A tyrosine on a strand of the target, flanked by leucines on neighboring strand and helix, marks the site considered here. The target is the crossover junction endodeoxyribonuclease RuvC from a SAR202 cluster bacterium, and the design is a 65-residue minibinder. All structures and binding effects below are model predictions, not experimental findings.

Target sequence: MTQRVLGIDPGTLHLGYGLLEVDNWEGRYVTAGVLNAKKSLSLGERLHVIHAELLQLVESLHPDVIAVEEPFVPVQGAARGGPKANVRSAIAVGQAQAVALIAAAHYSLPVFRYAPSQVKSAVSGYGQSNKDQVATMVGLLLGLANPPEPADASDALAVALCYVQQERLKSLTGT

Starting binder: DDRKITIQQNLPVDKNAKLGVKILKAFYKRSKSKKTKKRIKELIKELKKDKKKGKKYFRFTLEID

A model of the two together, with the target as the first chain:
């Protein structure tokens, strides 16, 4: 059974997307990219244009499933900006995630959400990795000569790969 | 420059040339800007040229008004 999964790495300035075709629990690369909203736009305008373009991409790419990375509030290493800066960053990711949820609802698509640790674990099954290693591992797992750029595109593919891994595990356990 | 969004896209050339052209034509249809329409026509030509040369990936940036 062939299924198309669109992975989303949410952001209000940069939203990554990556599309896989899944056959026999293996993901095949179709496309990936990044939507970059102009920094001078207000938050509402950024969310609006990202939503509009995401609707167009879903219409063109015909995914069956949307997989989205969840916001994360880091608690370790309270930076000079402090915990409020971490919360603002997580809120921004959550706002962009909501745009993706609304787009999925518009096309009556199921949504699966994954914590960043789940996404990293799915890709780093060959070892622990930082952000640069995520792009390399995505390229390796998908048989790509060069990882997709910018990094947000590879991060979105990692979310889609997390979906594939989780659904494969469910099929093995009957979950 | 009053463009609101850019799209950076990574396409495998062999199988996704048709998808890439489809996506670019959809943007062409929507675009109100002569500049953007001209850029899209150029991108379609570049995509087809890279496919003929046997390139594996076509990467582009497109500004949307």
């Amino acid at each position: 059974m062939t299924q198309r999964v669109l992975g989303i790495d949410p952001g209000t300035l940069h939203l990554g997307y990556g599309l896989l075709e899944v056959d026999n629990w293996e993901g095949r690369y179709v496309t990936a990219g990044v939507l970059n909203a102009k920094k001078s736009l207000s938050l509402g305008e950024r969310l609006h244009v990202i939503h509009a373009e995401l609707l167009q991409l879903v219409e063109s790419l015909h995914p069956d499933v949307i997989a989205v990375e969840e916001p994360f509030v880091p608690v370790q290493g309270a930076a000079r900006g402090g915990p409020k800066a971490n919360v603002r960053s997580a809120i921004a990711v959550g706002q962009a995630q909501a745009v993706a949820l609304i787009a999925a609802a518009h096309y009556s698509l199921p949504v699966f959400r994954y914590a960043p640790s789940q996404v990293k674990s799915a890709v780093s099954g060959y070892g622990q990795s930082n952000k640069d290693q995520v792009a390399t591992m995505v390229g390796l797992l998908l048989g790509l000569a060069n990882p997709p750029e910018p990094a947000d595109a590879s991060d979105a593919l990692a979310v889609a790969l997390c979906y594939v891994q989780q659904e494969r595990l469910k099929s093995l356990t009957g979950t | 420059d009053d463009r609101k969004i850019t799209i950076q896209q990574n396409l495998p050339v062999d199988k996704n040339a048709k998808l890439g052209v489809k996506i670019l034509k959809a943007f062409y249809k929507r675009s109100k800007s002569k500049k953007t329409k001209k850029r899209i026509k150029e991108l379609i030509k570049e995509l087809k040229k890279d496919k003929k040369k046997g390139k594996k990936y076509f990467r582009f940036t497109l500004e949307i008004d």

The starting binder, which is the first lead, has no reliably predicted placement on the target. Every substitution is in the binder.

## Step 1: R59A

The R59A variant is predicted to engage the target less strongly than the current lead. It removes a long, positive side chain from the binder's second strand, but neither version docks convincingly, so no contact explains the loss. R59 stays.

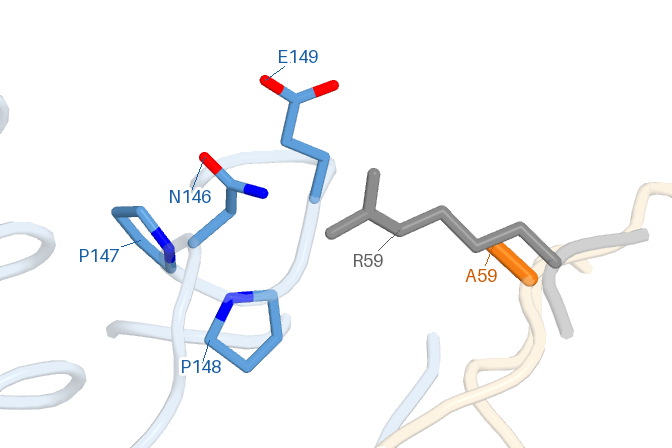
R59A near target P148 and E149, with the old side chain gray, the new one orange and target residues blue. Dashes in these pictures mark polar contacts in a single prediction; the discussion ignores those that don't recur across predictions.

## Step 2: Q8V

Q8V has about no effect on computed binding and is not kept. The model does now place the binder's first strand: V8 makes a backbone-to-backbone hydrogen bond with target V34 and rests against target P150.

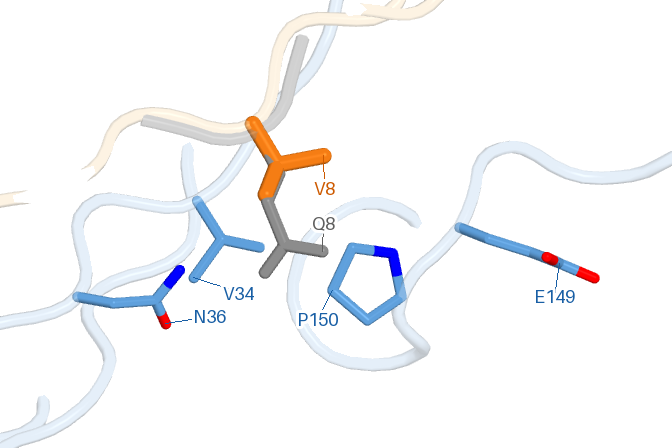
Q8V beside target V34, N36 and P150.

## Step 3: Q9K and L11S

When Q9K and L11S are modeled together, the complex is destabilized. They add a charge and remove a hydrophobic side chain on the first strand. With no dependable pose before or after, neither can be singled out, and both are dropped.

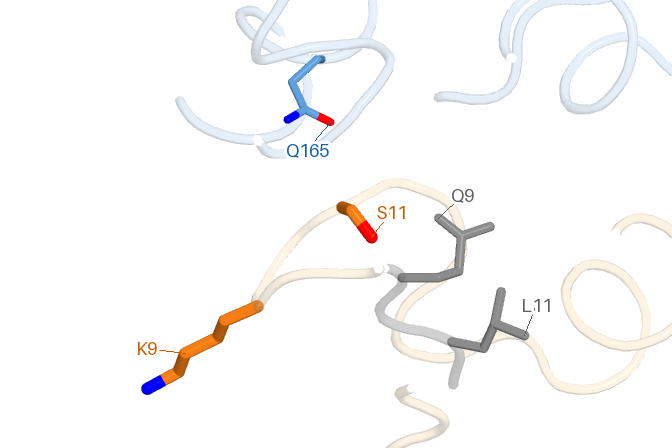
Q9K and L11S with target Q165, the old binder overlaid on the new pose.

## Step 4: L11K

L11K brings a predicted loss in binding. Trading leucine for a charged side chain leaves the binder's placement uncertain, so the contacts offer no reason. L11 stays.

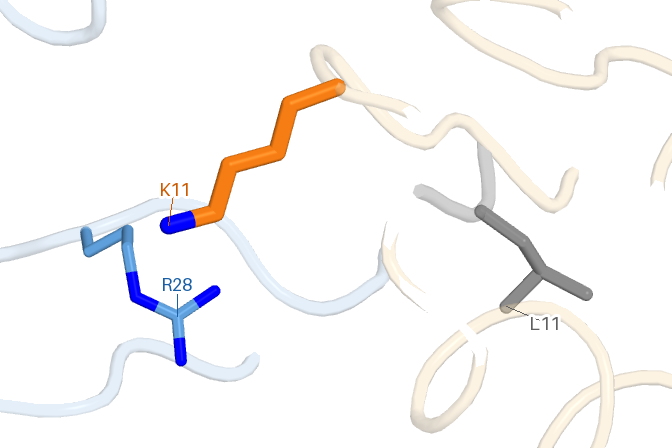
L11K with target R28, the old binder overlaid on the new pose.

## Step 5: N10V

With N10V, the binder is expected to bind about as tightly as before. Valine generally suits strands, but the pose remains unresolved and the lead is unchanged.

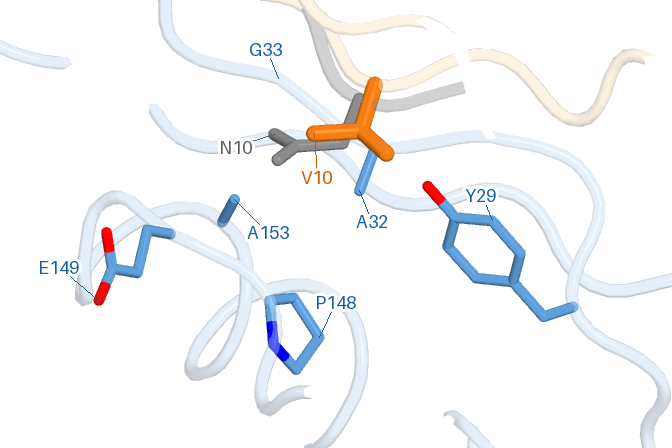
N10V near target Y29, A32 and P148.

## Step 6: R3S and Q8T

The variant carrying R3S and Q8T is predicted to engage the target more strongly, and becomes the current lead. The binder now docks, with T8 pairing its backbone with target V34 and lying against target P150. S3, in a loop, only grazes target K38. Threonine may steady the strand, and losing arginine may ease repulsion from that lysine, but the two effects cannot be separated.

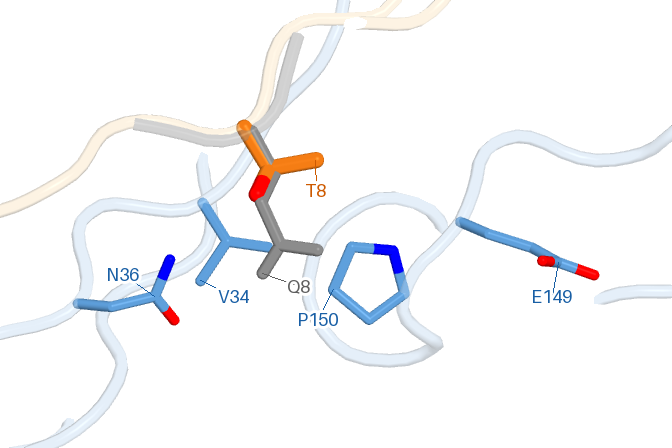
Q8T beside target V34, N36 and P150.

## Step 7: T8S

The computed effect of T8S on binding is roughly neutral. Serine keeps the contacts with target V34 and P150 and adds a hydrogen bond to target N36, while binder R59 stops packing against target E149. Threonine's methyl group appears dispensable, though T8 is retained.

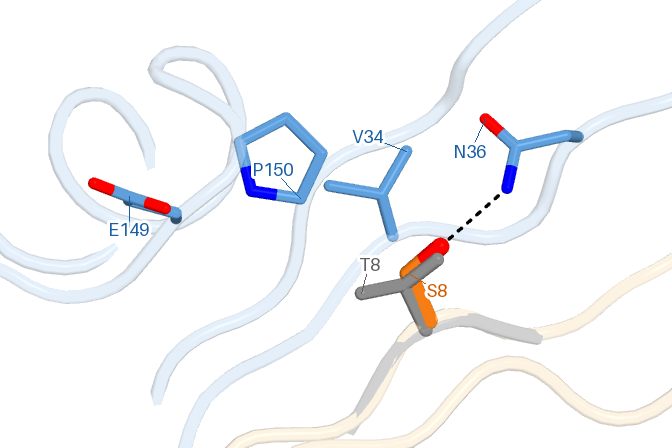
T8S beside target V34, N36 and P150.

## Step 8: I5L

Modeling I5L stabilizes the complex, and this variant takes the lead. Isoleucine on the first strand touches V49, I50 and E53 of a target helix. Leucine gives up I50 but reaches L35 and A37 on the target strand. Its branch, one carbon farther out, probably fits better between strand and helix.

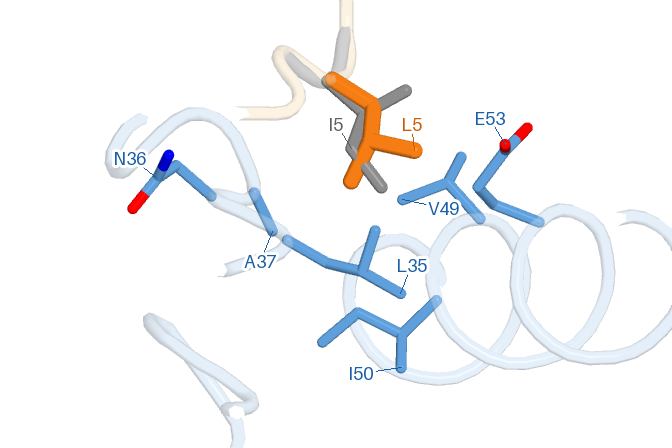
I5L among target L35, A37, V49, I50 and E53.

## Step 9: I7T

I7T means a loss for predicted complex formation and is discarded. Isoleucine nestles against target Y17, L35 and L57, whereas threonine loses that packing and hydrogen-bonds to the backbone of target V34. Binder Y57 also gains a bond to the backbone of target N146. These polar gains apparently cannot repay uncovering a hydrophobic patch.

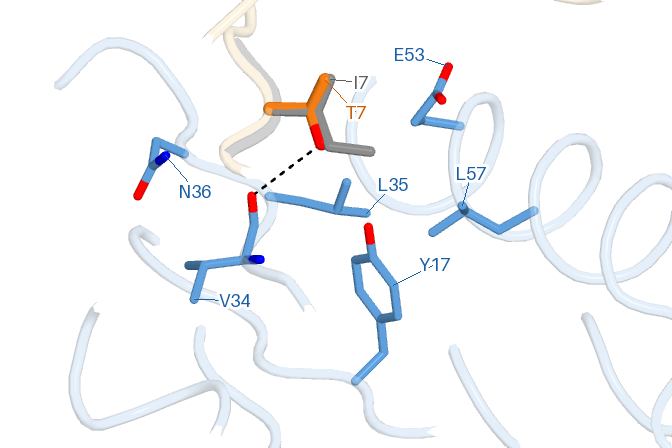
I7T near target Y17, V34, L35 and L57.

## Step 10: R30M

With R30M, the binder is expected to bind far less tightly. R30, on the binder's first helix, forms a salt bridge with target E53 and leans on target Q56. Methionine cannot make that bridge, but the whole pose becomes uncertain, so the cause is unclear. R30 stays.

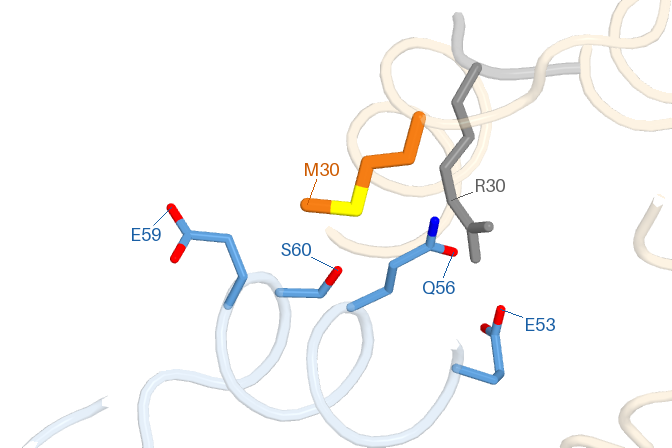
R30M near target E53 and Q56.

## Step 11: K4F

The K4F variant is predicted to hold the target less strongly and is set aside. Both residues at this loop position pair with the backbone of target K38 and touch target L41, but phenylalanine misses target V49. Binder R59 also loses its packing with target E149. A flexible, positive side chain may better suit a spot near the target's acidic E45.

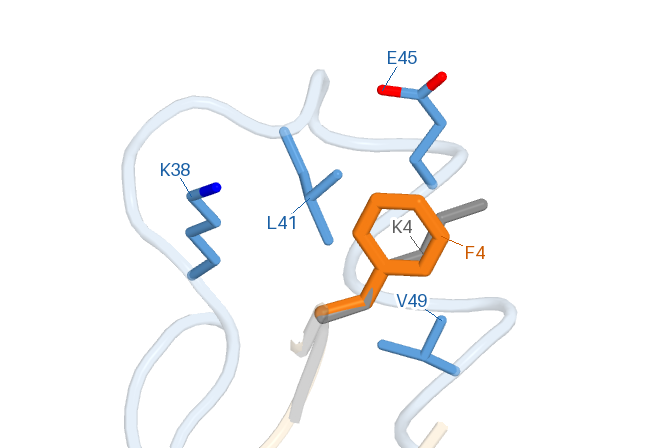
K4F near target K38, L41, E45 and V49.

## Step 12: R30V

R30V leaves computed binding about level and is not adopted. The salt bridge to target E53 goes, and valine sits against target Q56, E59 and S60. Elsewhere, binder I7 trades target L57 for E53, T8 bonds to target N36, and I23 meets target T31. This adjustment may compensate. The bridge is evidently not essential in the model, so its loss alone does not explain R30M.

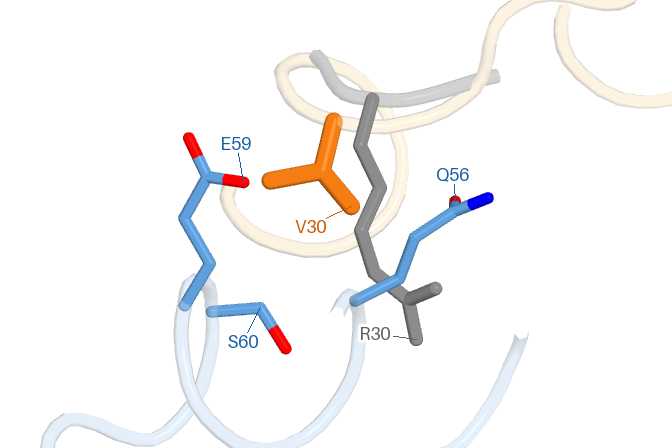
R30V with target Q56, E59 and S60, the old binder overlaid on the new pose.

## Step 13: I7F and L11V

When I7F and L11V are modeled together, the complex is greatly destabilized and no reliable pose remains. In the lead, I7 fits against target Y17, L35 and L57, while L11 merely brushes target Y29 and T31. Crowding by the ring is plausible, but L11V may contribute. Neither is kept.

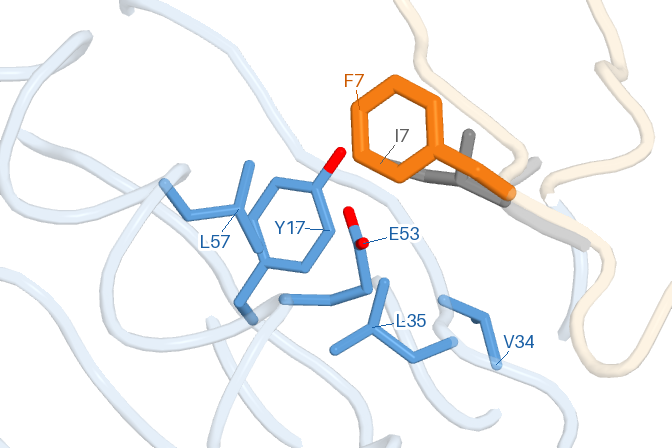
I7F near target Y17, L35 and L57.

## Step 14: T6F

T6F lowers predicted binding, so T6 stays. Backbone pairing with target N36 survives, but the ring lies against that residue where threonine's side chain hydrogen-bonded to it. A small, polar strand residue probably suits this neighbor better.

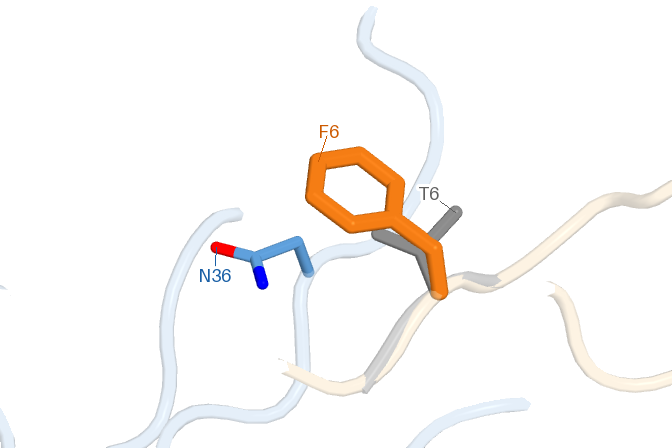
T6F beside target N36.

## Step 15: L5F

With L5F, the binder is expected to bind much less tightly, and L5 is retained. Leucine's contacts with target L35, A37, V49 and E53 give way to an uncertain pose. A space that accepts isoleucine and favors leucine may be too tight for a rigid ring.

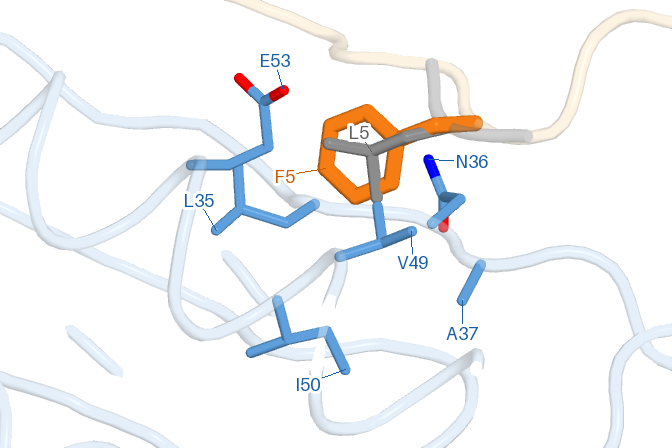
L5F among target L35, A37, V49 and E53.

## Step 16: Q9H

The Q9H variant is predicted to engage the target far more strongly, and becomes the current lead. Histidine preserves glutamine's hydrogen bonds to target Y17 and T31 and its packing on Y17, and adds packing against T31. The ring likely presents its polar atoms more rigidly while covering more surface. Binder N16 gains a bond to the backbone of target V30, although T6 loses its side-chain bond to target N36 and R59 its packing with target E149.

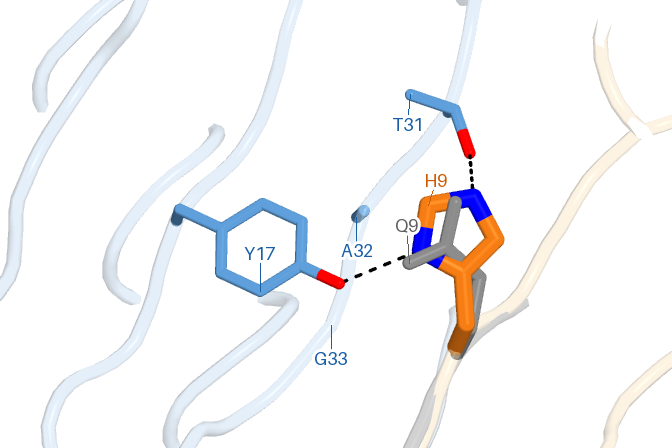
Q9H beside target Y17 and T31.

## Step 17: L19V

The computed effect of L19V on binding is strongly unfavorable, and it is dropped. Leucine reaches from the binder's first helix to target L61, while valine makes no lasting target contact. Binder N16 loses its bond to target V30, and regained contacts from T6 to target N36 and R59 to target E149 do not compensate. Valine is probably too short, and it also suits helices less well.

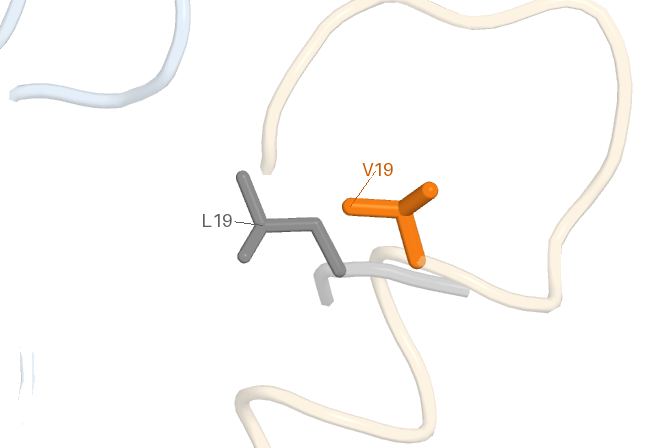
L19V, the old binder overlaid on the new pose, with no target residue close enough to draw.

## Step 18: N10H

When N10H is modeled, the complex is essentially unaffected, and N10 stays. Histidine keeps the backbone bonds to target Y29, T31 and A32 and the packing against target P148. It exchanges side-chain bonds to the backbones of target A32 and E149 for bonding and packing with Y29. The backbone seems to matter most here.

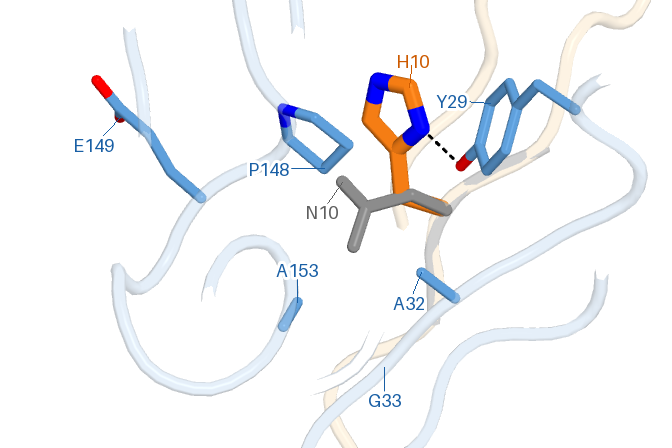
N10H near target Y29, A32, P148 and E149.

## What the predictions favor

The best design is the step 16 lead, carrying R3S, I5L, Q8T and Q9H. It has a confidently modeled interface and far better predicted binding than the start.

Final binder: DDSKLTITHNLPVDKNAKLGVKILKAFYKRSKSKKTKKRIKELIKELKKDKKKGKKYFRFTLEID

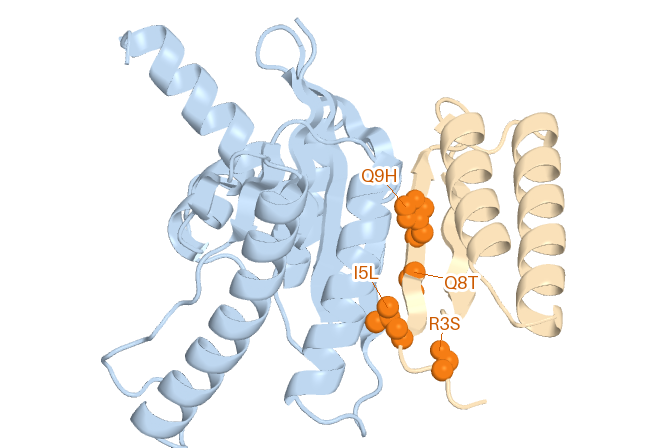
The final complex, target pale blue and binder pale orange, with side chains changed from the start as orange spheres.

The predictions favor a binder that extends the target's sheet, pairing the backbones of binder positions 4, 6, 8 and 10 with target K38, N36, V34 and A32. Along that strand, they prefer leucine at 5 between the target's strand and helix, isoleucine at 7 on the Y17, L35 and L57 patch, and histidine at 9 against Y17 and T31. Leucine at binder position 19 supplies the reach to target L61.

Around this core, binder K4, R30 and R59 form salt bridges with target E45, E53 and E149, though valine does about as well at 30. Position 8 accepts threonine or serine, and position 10 asparagine or histidine. The models argue against phenylalanine at binder positions 4, 5 and 6, threonine at 7, valine at 19 and methionine at 30. Above all, they favor intact backbone pairing, supported by side chains sized to the surfaces they cover.